Redesigning a nanobody against a mycobacterial DUF402 protein

The target, a DUF402 domain-containing protein from an unclassified Mycobacterium (possibly just one domain of it): MEPWGLYMARPTPGRAQFHYLESWLLPSLNLRASVFHFNPGFEREQDFYLDIGSYTPGPHRWTAEDHYLDLVVRSGIGAELCDVDELLTAVRHNLITPEVGERAVQTAVSTVDGLARHGYDLHRWLAGNGMVLTWQT

The starting nanobody: QVQLVESGGGLVQPRGSLRLSCAASGFTFRILVMSWYRQAPGKEREMVSTIFLPFNTTNYSDSVKGRFTISRDNAKNTVYLHMNSLKPEDTAVYYCNAFDYEVDPWGQGTQVTVSS

Computed backbone of the complex, before any changes:
Amino acid sequence: MEPWGLYMARPTPGRAQFHYLESWLLPSLNLRASVFHFNPGFEREQDFYLDIGSYTPGPHRWTAEDHYLDLVVRSGIGAELCDVDELLTAVRHNLITPEVGERAVQTAVSTVDGLARHGYDLHRWLAGNGMVLTWQT
Amino acid sequence: QVQLVESGGGLVQPRGSLRLSCAASGFTFRILVMSWYRQAPGKEREMVSTIFLPFNTTNYSDSVKGRFTISRDNAKNTVYLHMNSLKPEDTAVYYCNAFDYEVDPWGQGTQVTVSS
Repeated sequence: MEPWGLYMARPTPGRAQFHYLESWLLPSLNLRASVFHFNPGFEREQDFYLDIGSYTPGPHRWTAEDHYLDLVVRSGIGAELCDVDELLTAVRHNLITPEVGERAVQTAVSTVDGLARHGYDLHRWLAGNGMVLTWQT
Repeated sequence: QVQLVESGGGLVQPRGSLRLSCAASGFTFRILVMSWYRQAPGKEREMVSTIFLPFNTTNYSDSVKGRFTISRDNAKNTVYLHMNSLKPEDTAVYYCNAFDYEVDPWGQGTQVTVSS
């Protein structure tokens, strides 16, 4: 555990799509960055999966709130924003407030901007913010 | 509290159809994987179908390909298993499983019985 984030990893035996999942929770950025270790035949052209949400450390467990938006990062290529329709539906049905929805969009824009300024290299972008991510590749 | 509740099981004739439902509640973060497993008497629990929600990627065991379809209702946090062309070999307790990063709970199961 680092002062800026929490590393988590889980083996996922028996799952069809992937066998290992690694994540970093990044509370100050409202992001969870994940690497899926896909099983043969399920590989995807993605290097990182980013969830937008609120992550709060706690004495027994972390608490999390899903803000619905996510990004798929292909290093050196780009980032794709996903699930805008789910965010809009959630606001419309009062599952989150419009203010939370606005913050989620602001987070998504800031994240894409940060990635774009660093050639869509997640590690380079985050190291510039003092967050050196390591993975058990 | 995280819960998965299955429904839709029952007795059906061969070559008949059923739709199973799994309603998820109590998850703090969005679910990444929803899966159906089954266990026949005296056998190990086996994967039937799974959906990887970030990309809506579906997968099926060879024994059910072309007969079963997994789908999701995005608004209701509910997953379905559409079972067609049912065979006696499909008789089992069907379990829903979800994976949300930290937790991978199971439902209580719903019995599907295919008989003449």

The target's site is a face of strands bordered by loops and a bit of helix. It offers aromatics (F18, F36, F38, F42, Y49), arginines (R10, R15, R44) and an acidic cluster (D51, D66, D70, D83, E86). Numbering runs sequentially along each chain, with no antibody scheme, and every replacement is in the binder. All structures and outcomes here come from computation, not experiment.

The first step applies F55G and D104E to the starting design, and the variant is predicted to bind far less strongly. No reliable binding pose emerges. Beforehand, F55 in CDR2 rests against the target's R44, Q46 and V72, while D104 in CDR3 pairs with target R10. Glycine removes the ring and adds flexibility, a plausible cost, though the two changes can't be separated.

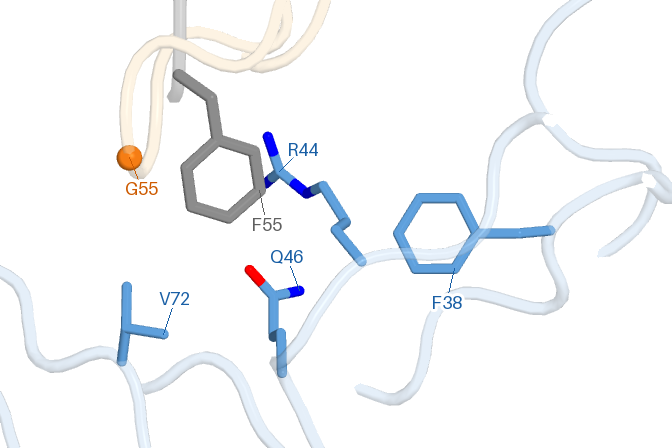
F55G near target R44, Q46 and V72, with the old side chain in gray, the new in orange and target residues in blue. The close-ups each come from a single predicted structure, whose polar contacts are dashed; the text follows the consensus of the predictions, so the two can differ.

Next come F29Y, L53F, P54A and F55L. Honestly, this mutant looks like a big improvement in the prediction. L55 keeps the contact with target V72 and trades R44 and Q46 for E80 and C82, while A54 meets target Y49 as proline did. Y29 sits more loosely than F29, and F53 only grazes target D83. Removing proline may let CDR2 settle differently, but no replacement is tested alone. All four carry forward into the current lead.

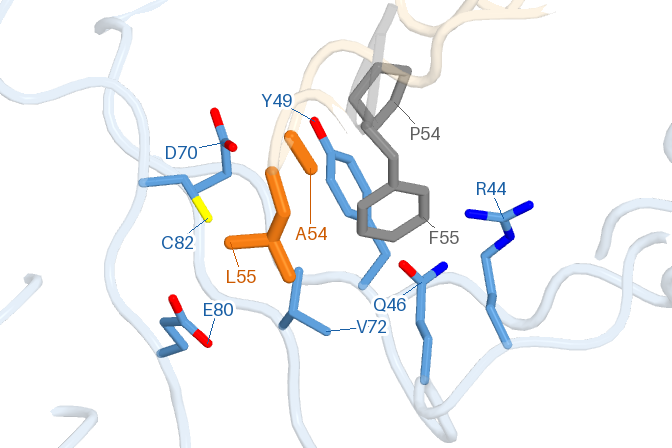
F55L and P54A with target R44, Y49, V72, E80 and C82.

With T57N, N59Y, F99W and Y101I, predicted binding goes down sharply, and the model cannot place the binder with confidence. In the lead, T57 and N59 hydrogen-bond to target R44, F99 nestles among target T12, R15, F18 and L21, and Y101 hydrogen-bonds to target S34 and D51. Isoleucine cannot make those side-chain bonds, and tryptophan may be too bulky.

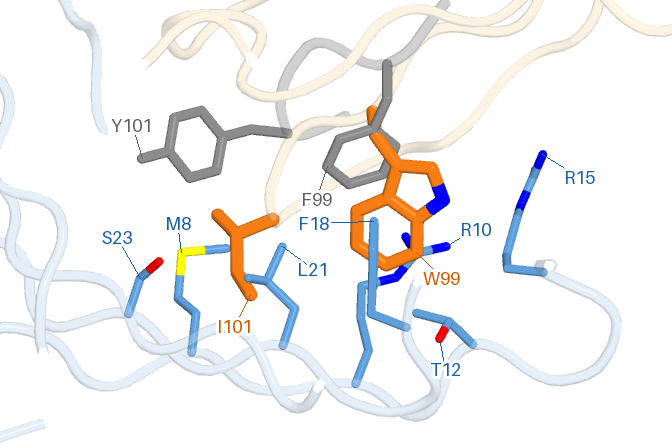
Y101I and F99W with target R10, T12, R15, F18 and L21.

The Y29F, S35T, V103I variant is expected to bind much less strongly, and its pose is uncertain. S35 makes a hydrogen bond to target Q17, where threonine's extra methyl might interfere. Y29 and V103 hardly reach the target, so the contacts explain little of this drop.

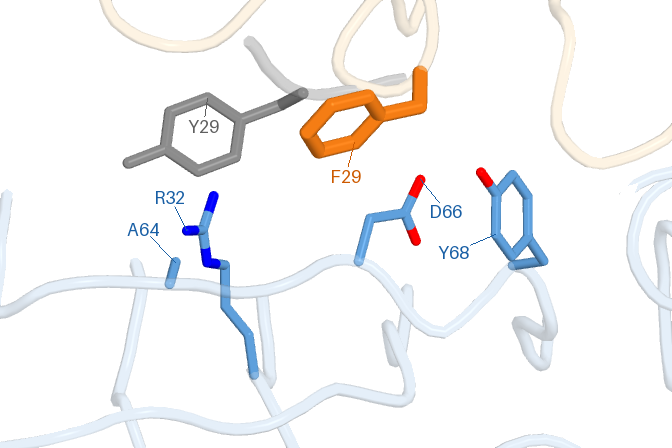
Y29F overlaid on the lead's pose, near target R32, A64 and D66.

The Y29P, R30Y, L32V, V103P mutant looks like a major setback, with no dependable modelled complex. R30 in CDR1 forms salt bridges with the target's D51, D66, D70 and D83, which neutral tyrosine cannot do. Valine also shortens the side chain lying against target F36 and Y49, and the prolines may distort their loops.

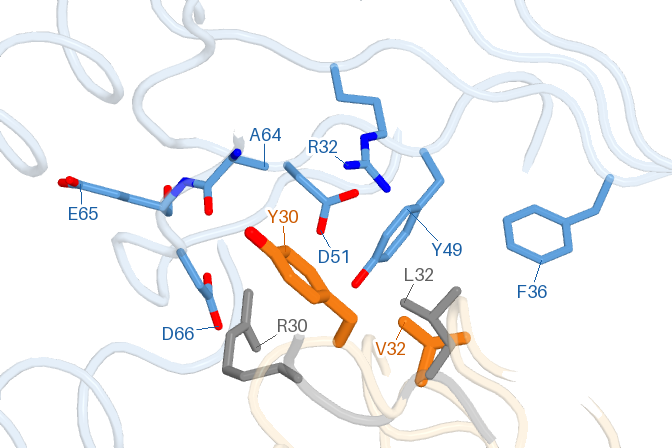
R30Y and L32V overlaid on the lead's pose, with target F36, Y49, D51 and D66.

If T57S and D104E are applied, expected binding falls steeply and the pose becomes unclear. Serine retains the hydroxyl that T57 offers target R44, and glutamate retains the charge near target R10 and R15. The contacts don't account for such a loss.

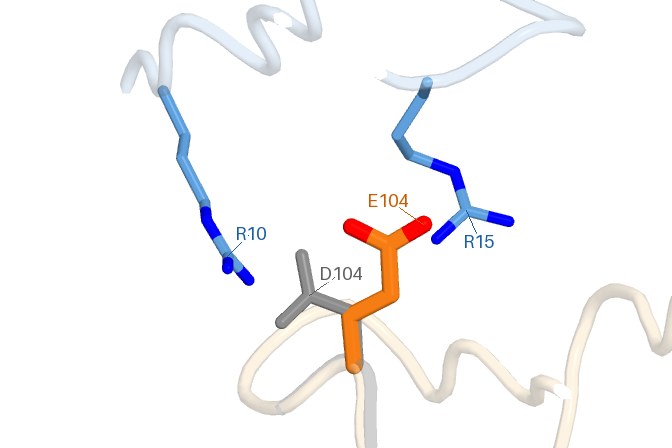
D104E overlaid on the lead's pose, beside target R10 and R15.

The T50L, N97V, V103F variant is predicted to bind far more weakly, again without a trustworthy pose. T50 hydrogen-bonds to target Q17, and N97 to target R15. Hydrophobic replacements could leave this polar target loop without partners.

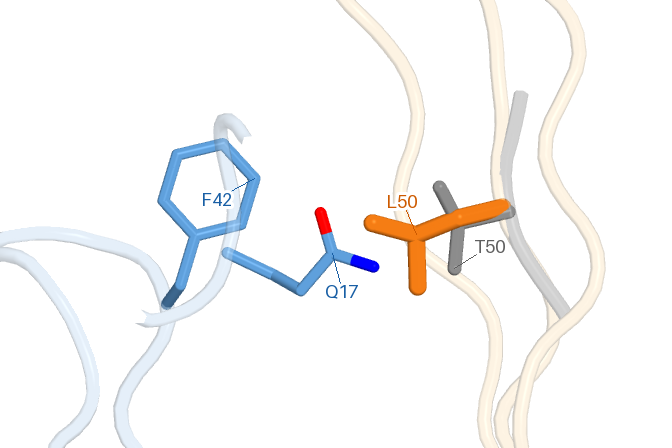
T50L with target Q17 and F42.

The M34S, F52L, T57S, E102V mutant looks much worse in the model. F52 spans the target's Q17, F38, F42 and R44, whereas leucine reaches only F38, and S57 loses the hydrogen bond to R44. Position 34 stays out of contact, and V102 keeps the backbone bond to target R10. The weakened CDR2 contacts are a likely cause.

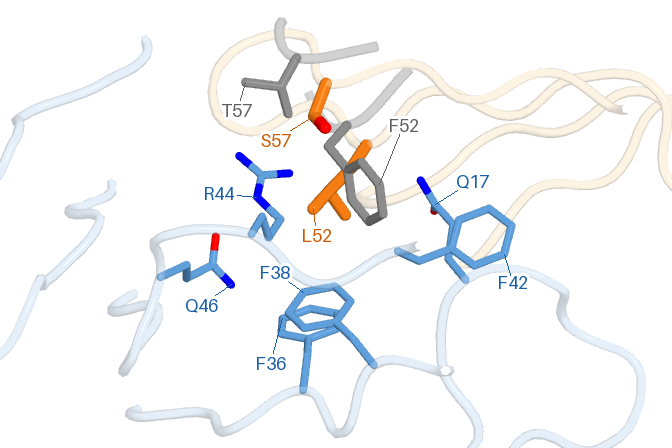
F52L and T57S with target Q17, F38, F42 and R44.

Applying R30I, A54Y and L55M sends predicted binding far down, leaving no convincing pose. Isoleucine offers the target's acidic cluster no charge, and tyrosine may crowd the spot where alanine meets target Y49. Methionine also alters the shape presented to target V72.

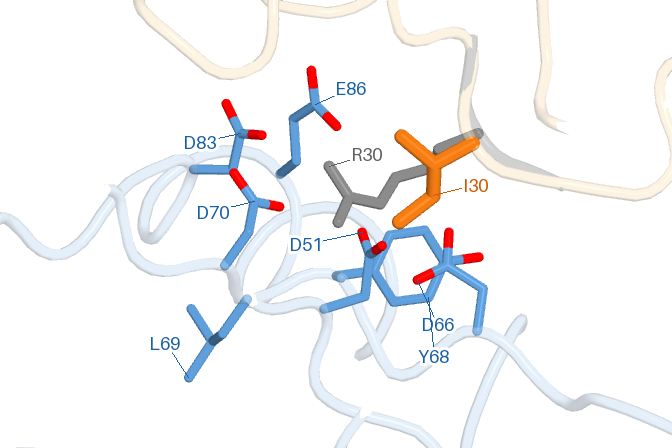
R30I overlaid on the lead's pose, among target D51, D66, D70 and D83.

The L32F, A54G, N59D, F99L variant is computed to bind much less strongly. Some contacts look attractive: F32 extends to target L21, R32 and S34, and D59 forms a salt bridge with target R44. But L99 and Y101 both lose target L21, G54 slackens against target Y49, and S35 loses its bond to target Q17. The larger ring may be displacing its neighbors.

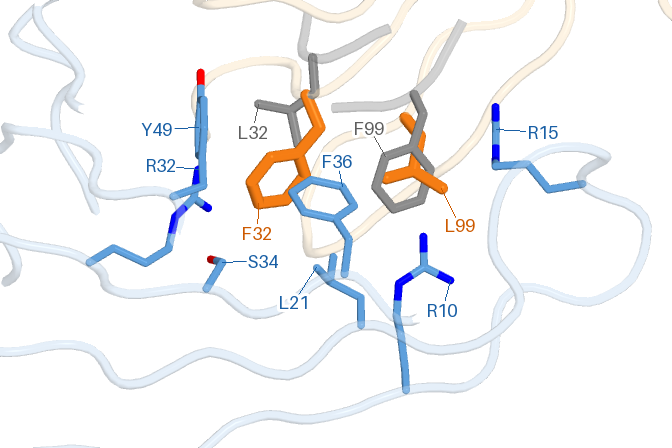
F99L and L32F with target R15, L21, R32, F36 and Y49.

Honestly, the T57S, D100T mutant looks like an improvement in predicted binding. S57 holds the hydrogen bond to target R44. T100 makes a backbone hydrogen bond to target R10, where D100 had no stable contact, and F99 now reaches target F36. A small adjustment of CDR3 may be helping, though neither replacement is tested alone. Both join the current lead.

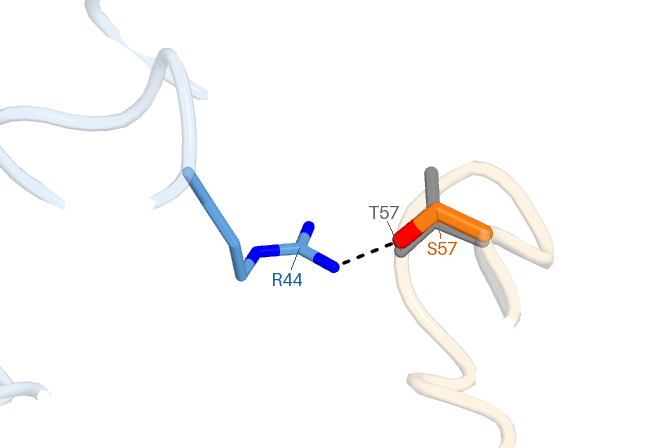
T57S beside target R44.

If V33P, F52M, L55Y and D104G go in, computed binding drops heavily and no pose is well supported. Methionine removes the ring lying against target F18 and F38, and glycine forfeits the salt bridge to target R10. Proline may strain CDR1, and tyrosine puts a polar tip near target V72.

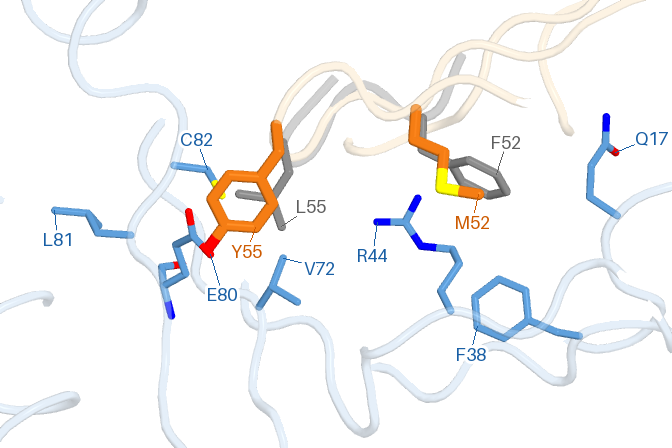
F52M and L55Y overlaid on the lead's pose, with target Q17, F38, V72 and C82.

The F53R, L55P, F99Y, E102R variant is predicted to bind less strongly. R53 gains a salt bridge to target E86, but the binder's R72 loses its own, so this may be a mere exchange. P55 bonds through its backbone to target R44 but lets go of E80 and C82. Y99 loses target L21 and F36, perhaps because its hydroxyl suits that greasy patch poorly.

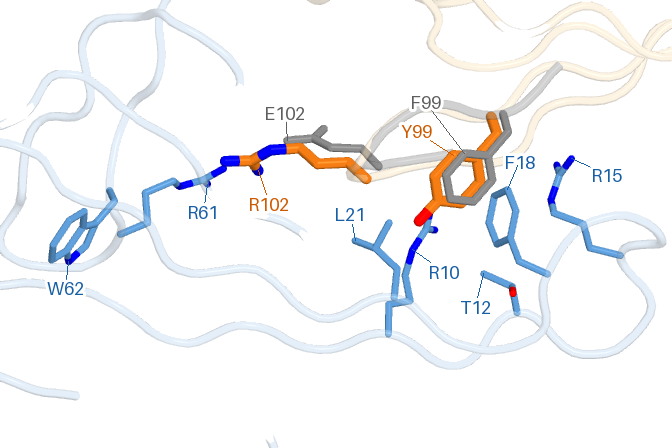
F99Y and E102R with target R10, R15, F18 and L21.

The R30F, A98D, V103D, D104W mutant looks like a large predicted loss, with its placement unresolved. Phenylalanine cannot replace the arginine's salt bridges to the target's acids, nor tryptophan the aspartate's to target R10. New acids near the target's arginines evidently don't compensate.

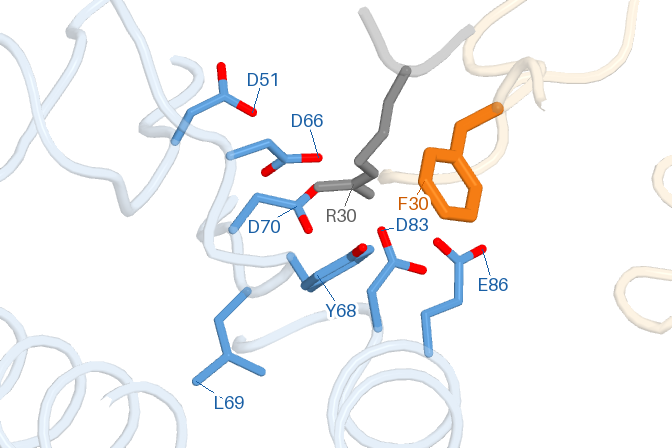
R30F overlaid on the lead's pose, among target D51, D66, D70 and D83.

With R30N, A54G, N97G and Y101F, binding is expected to go down a long way. N30 still hydrogen-bonds to target D51, D66 and D70, but without charge. F101 stays in place yet lacks the hydroxyl that bonded to target S34 and D51, and the glycines only brush their partners, target Y49 and R15. Polarity alone seems a poor substitute for arginine, though the other losses may contribute.

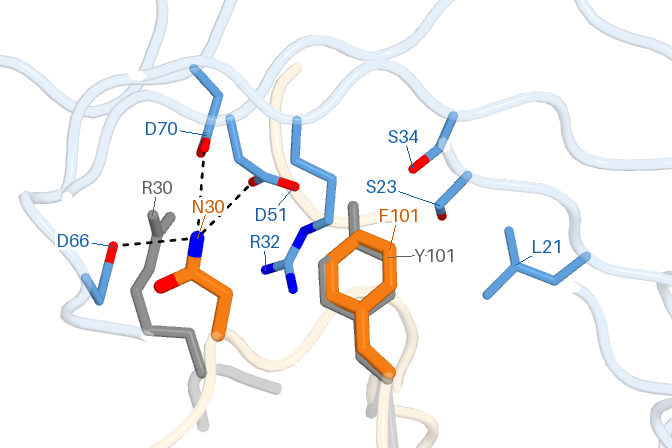
Y101F and R30N with target S34, D51, D66 and D70.

The M34A, S57D, D104E variant is predicted to bind more strongly. D57 turns the hydrogen bond to target R44 into a salt bridge, and the longer E104 pairs with target R15 as well as R10. A34 makes no steady contact. Better charge pairing is a reasonable explanation, although D104E also featured in two much poorer variants, so context seems to matter. All three enter the current lead.

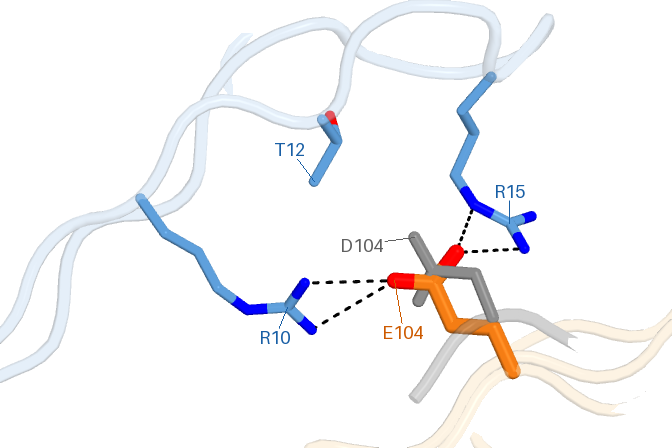
D104E with target R10, T12 and R15.

The R30V, V33L, L55F, Y101N mutant looks far worse by prediction. V30 still touches target D66 and Y68, but the salt bridges are gone, and N101 keeps a bond to target D51 while losing L21 and S34. L33 shifts from target Q17 to F18, and F55 has the same partners as leucine. Positions 30 and 101 are therefore the likelier culprits.

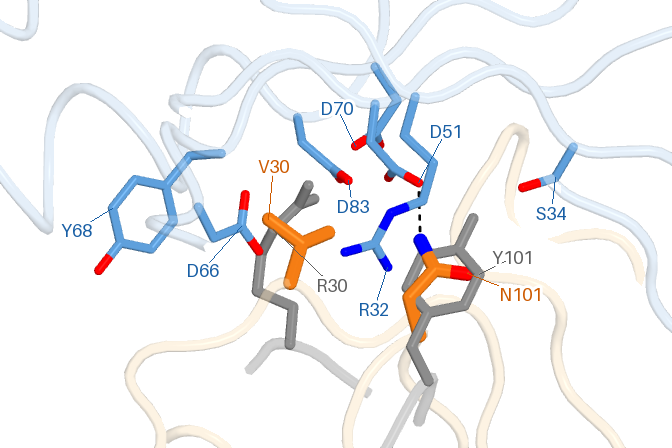
R30V and Y101N with target S34, D51, D66, Y68 and D70.

The best design overall combines F29Y, M34A, L53F, P54A, F55L, T57D, D100T and D104E. It has a confidently modelled interface and is predicted to bind far better than the start.

Its sequence: QVQLVESGGGLVQPRGSLRLSCAASGFTYRILVASWYRQAPGKEREMVSTIFFALNDTNYSDSVKGRFTISRDNAKNTVYLHMNSLKPEDTAVYYCNAFTYEVEPWGQGTQVTVSS

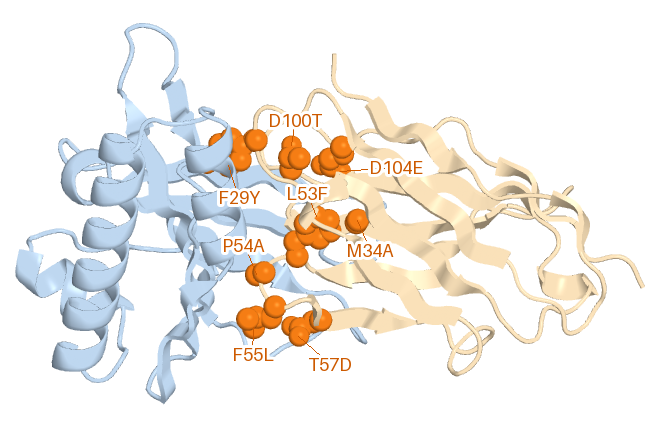
The final complex, with the target in pale blue, the binder in pale orange and changed side chains as orange spheres.

For this target, the predictions favor matched charges around a hydrophobic center, with the caveat that replacements were always tested in groups. They favor arginine at binder position 30, facing the acidic cluster: every variant without it fares much worse. They also favor acids at 57 and 104, opposite target R44 and R10/R15.

In between, the preferred binder has F52 against target F38 and F42, F99 against F18 and L21, and Y101 with its hydroxyl at target S34 and D51. Binder L32 and A54 cover target Y49, and L55 meets target V72 and C82. The binder's polar S35, T50, N59 and N97 serve the target's loops at Q17, R44 and R15. The predictions argue against neutralizing R30, swapping out those aromatics, making the polar contacts greasy, or putting glycine or proline at contact positions in place of these side chains.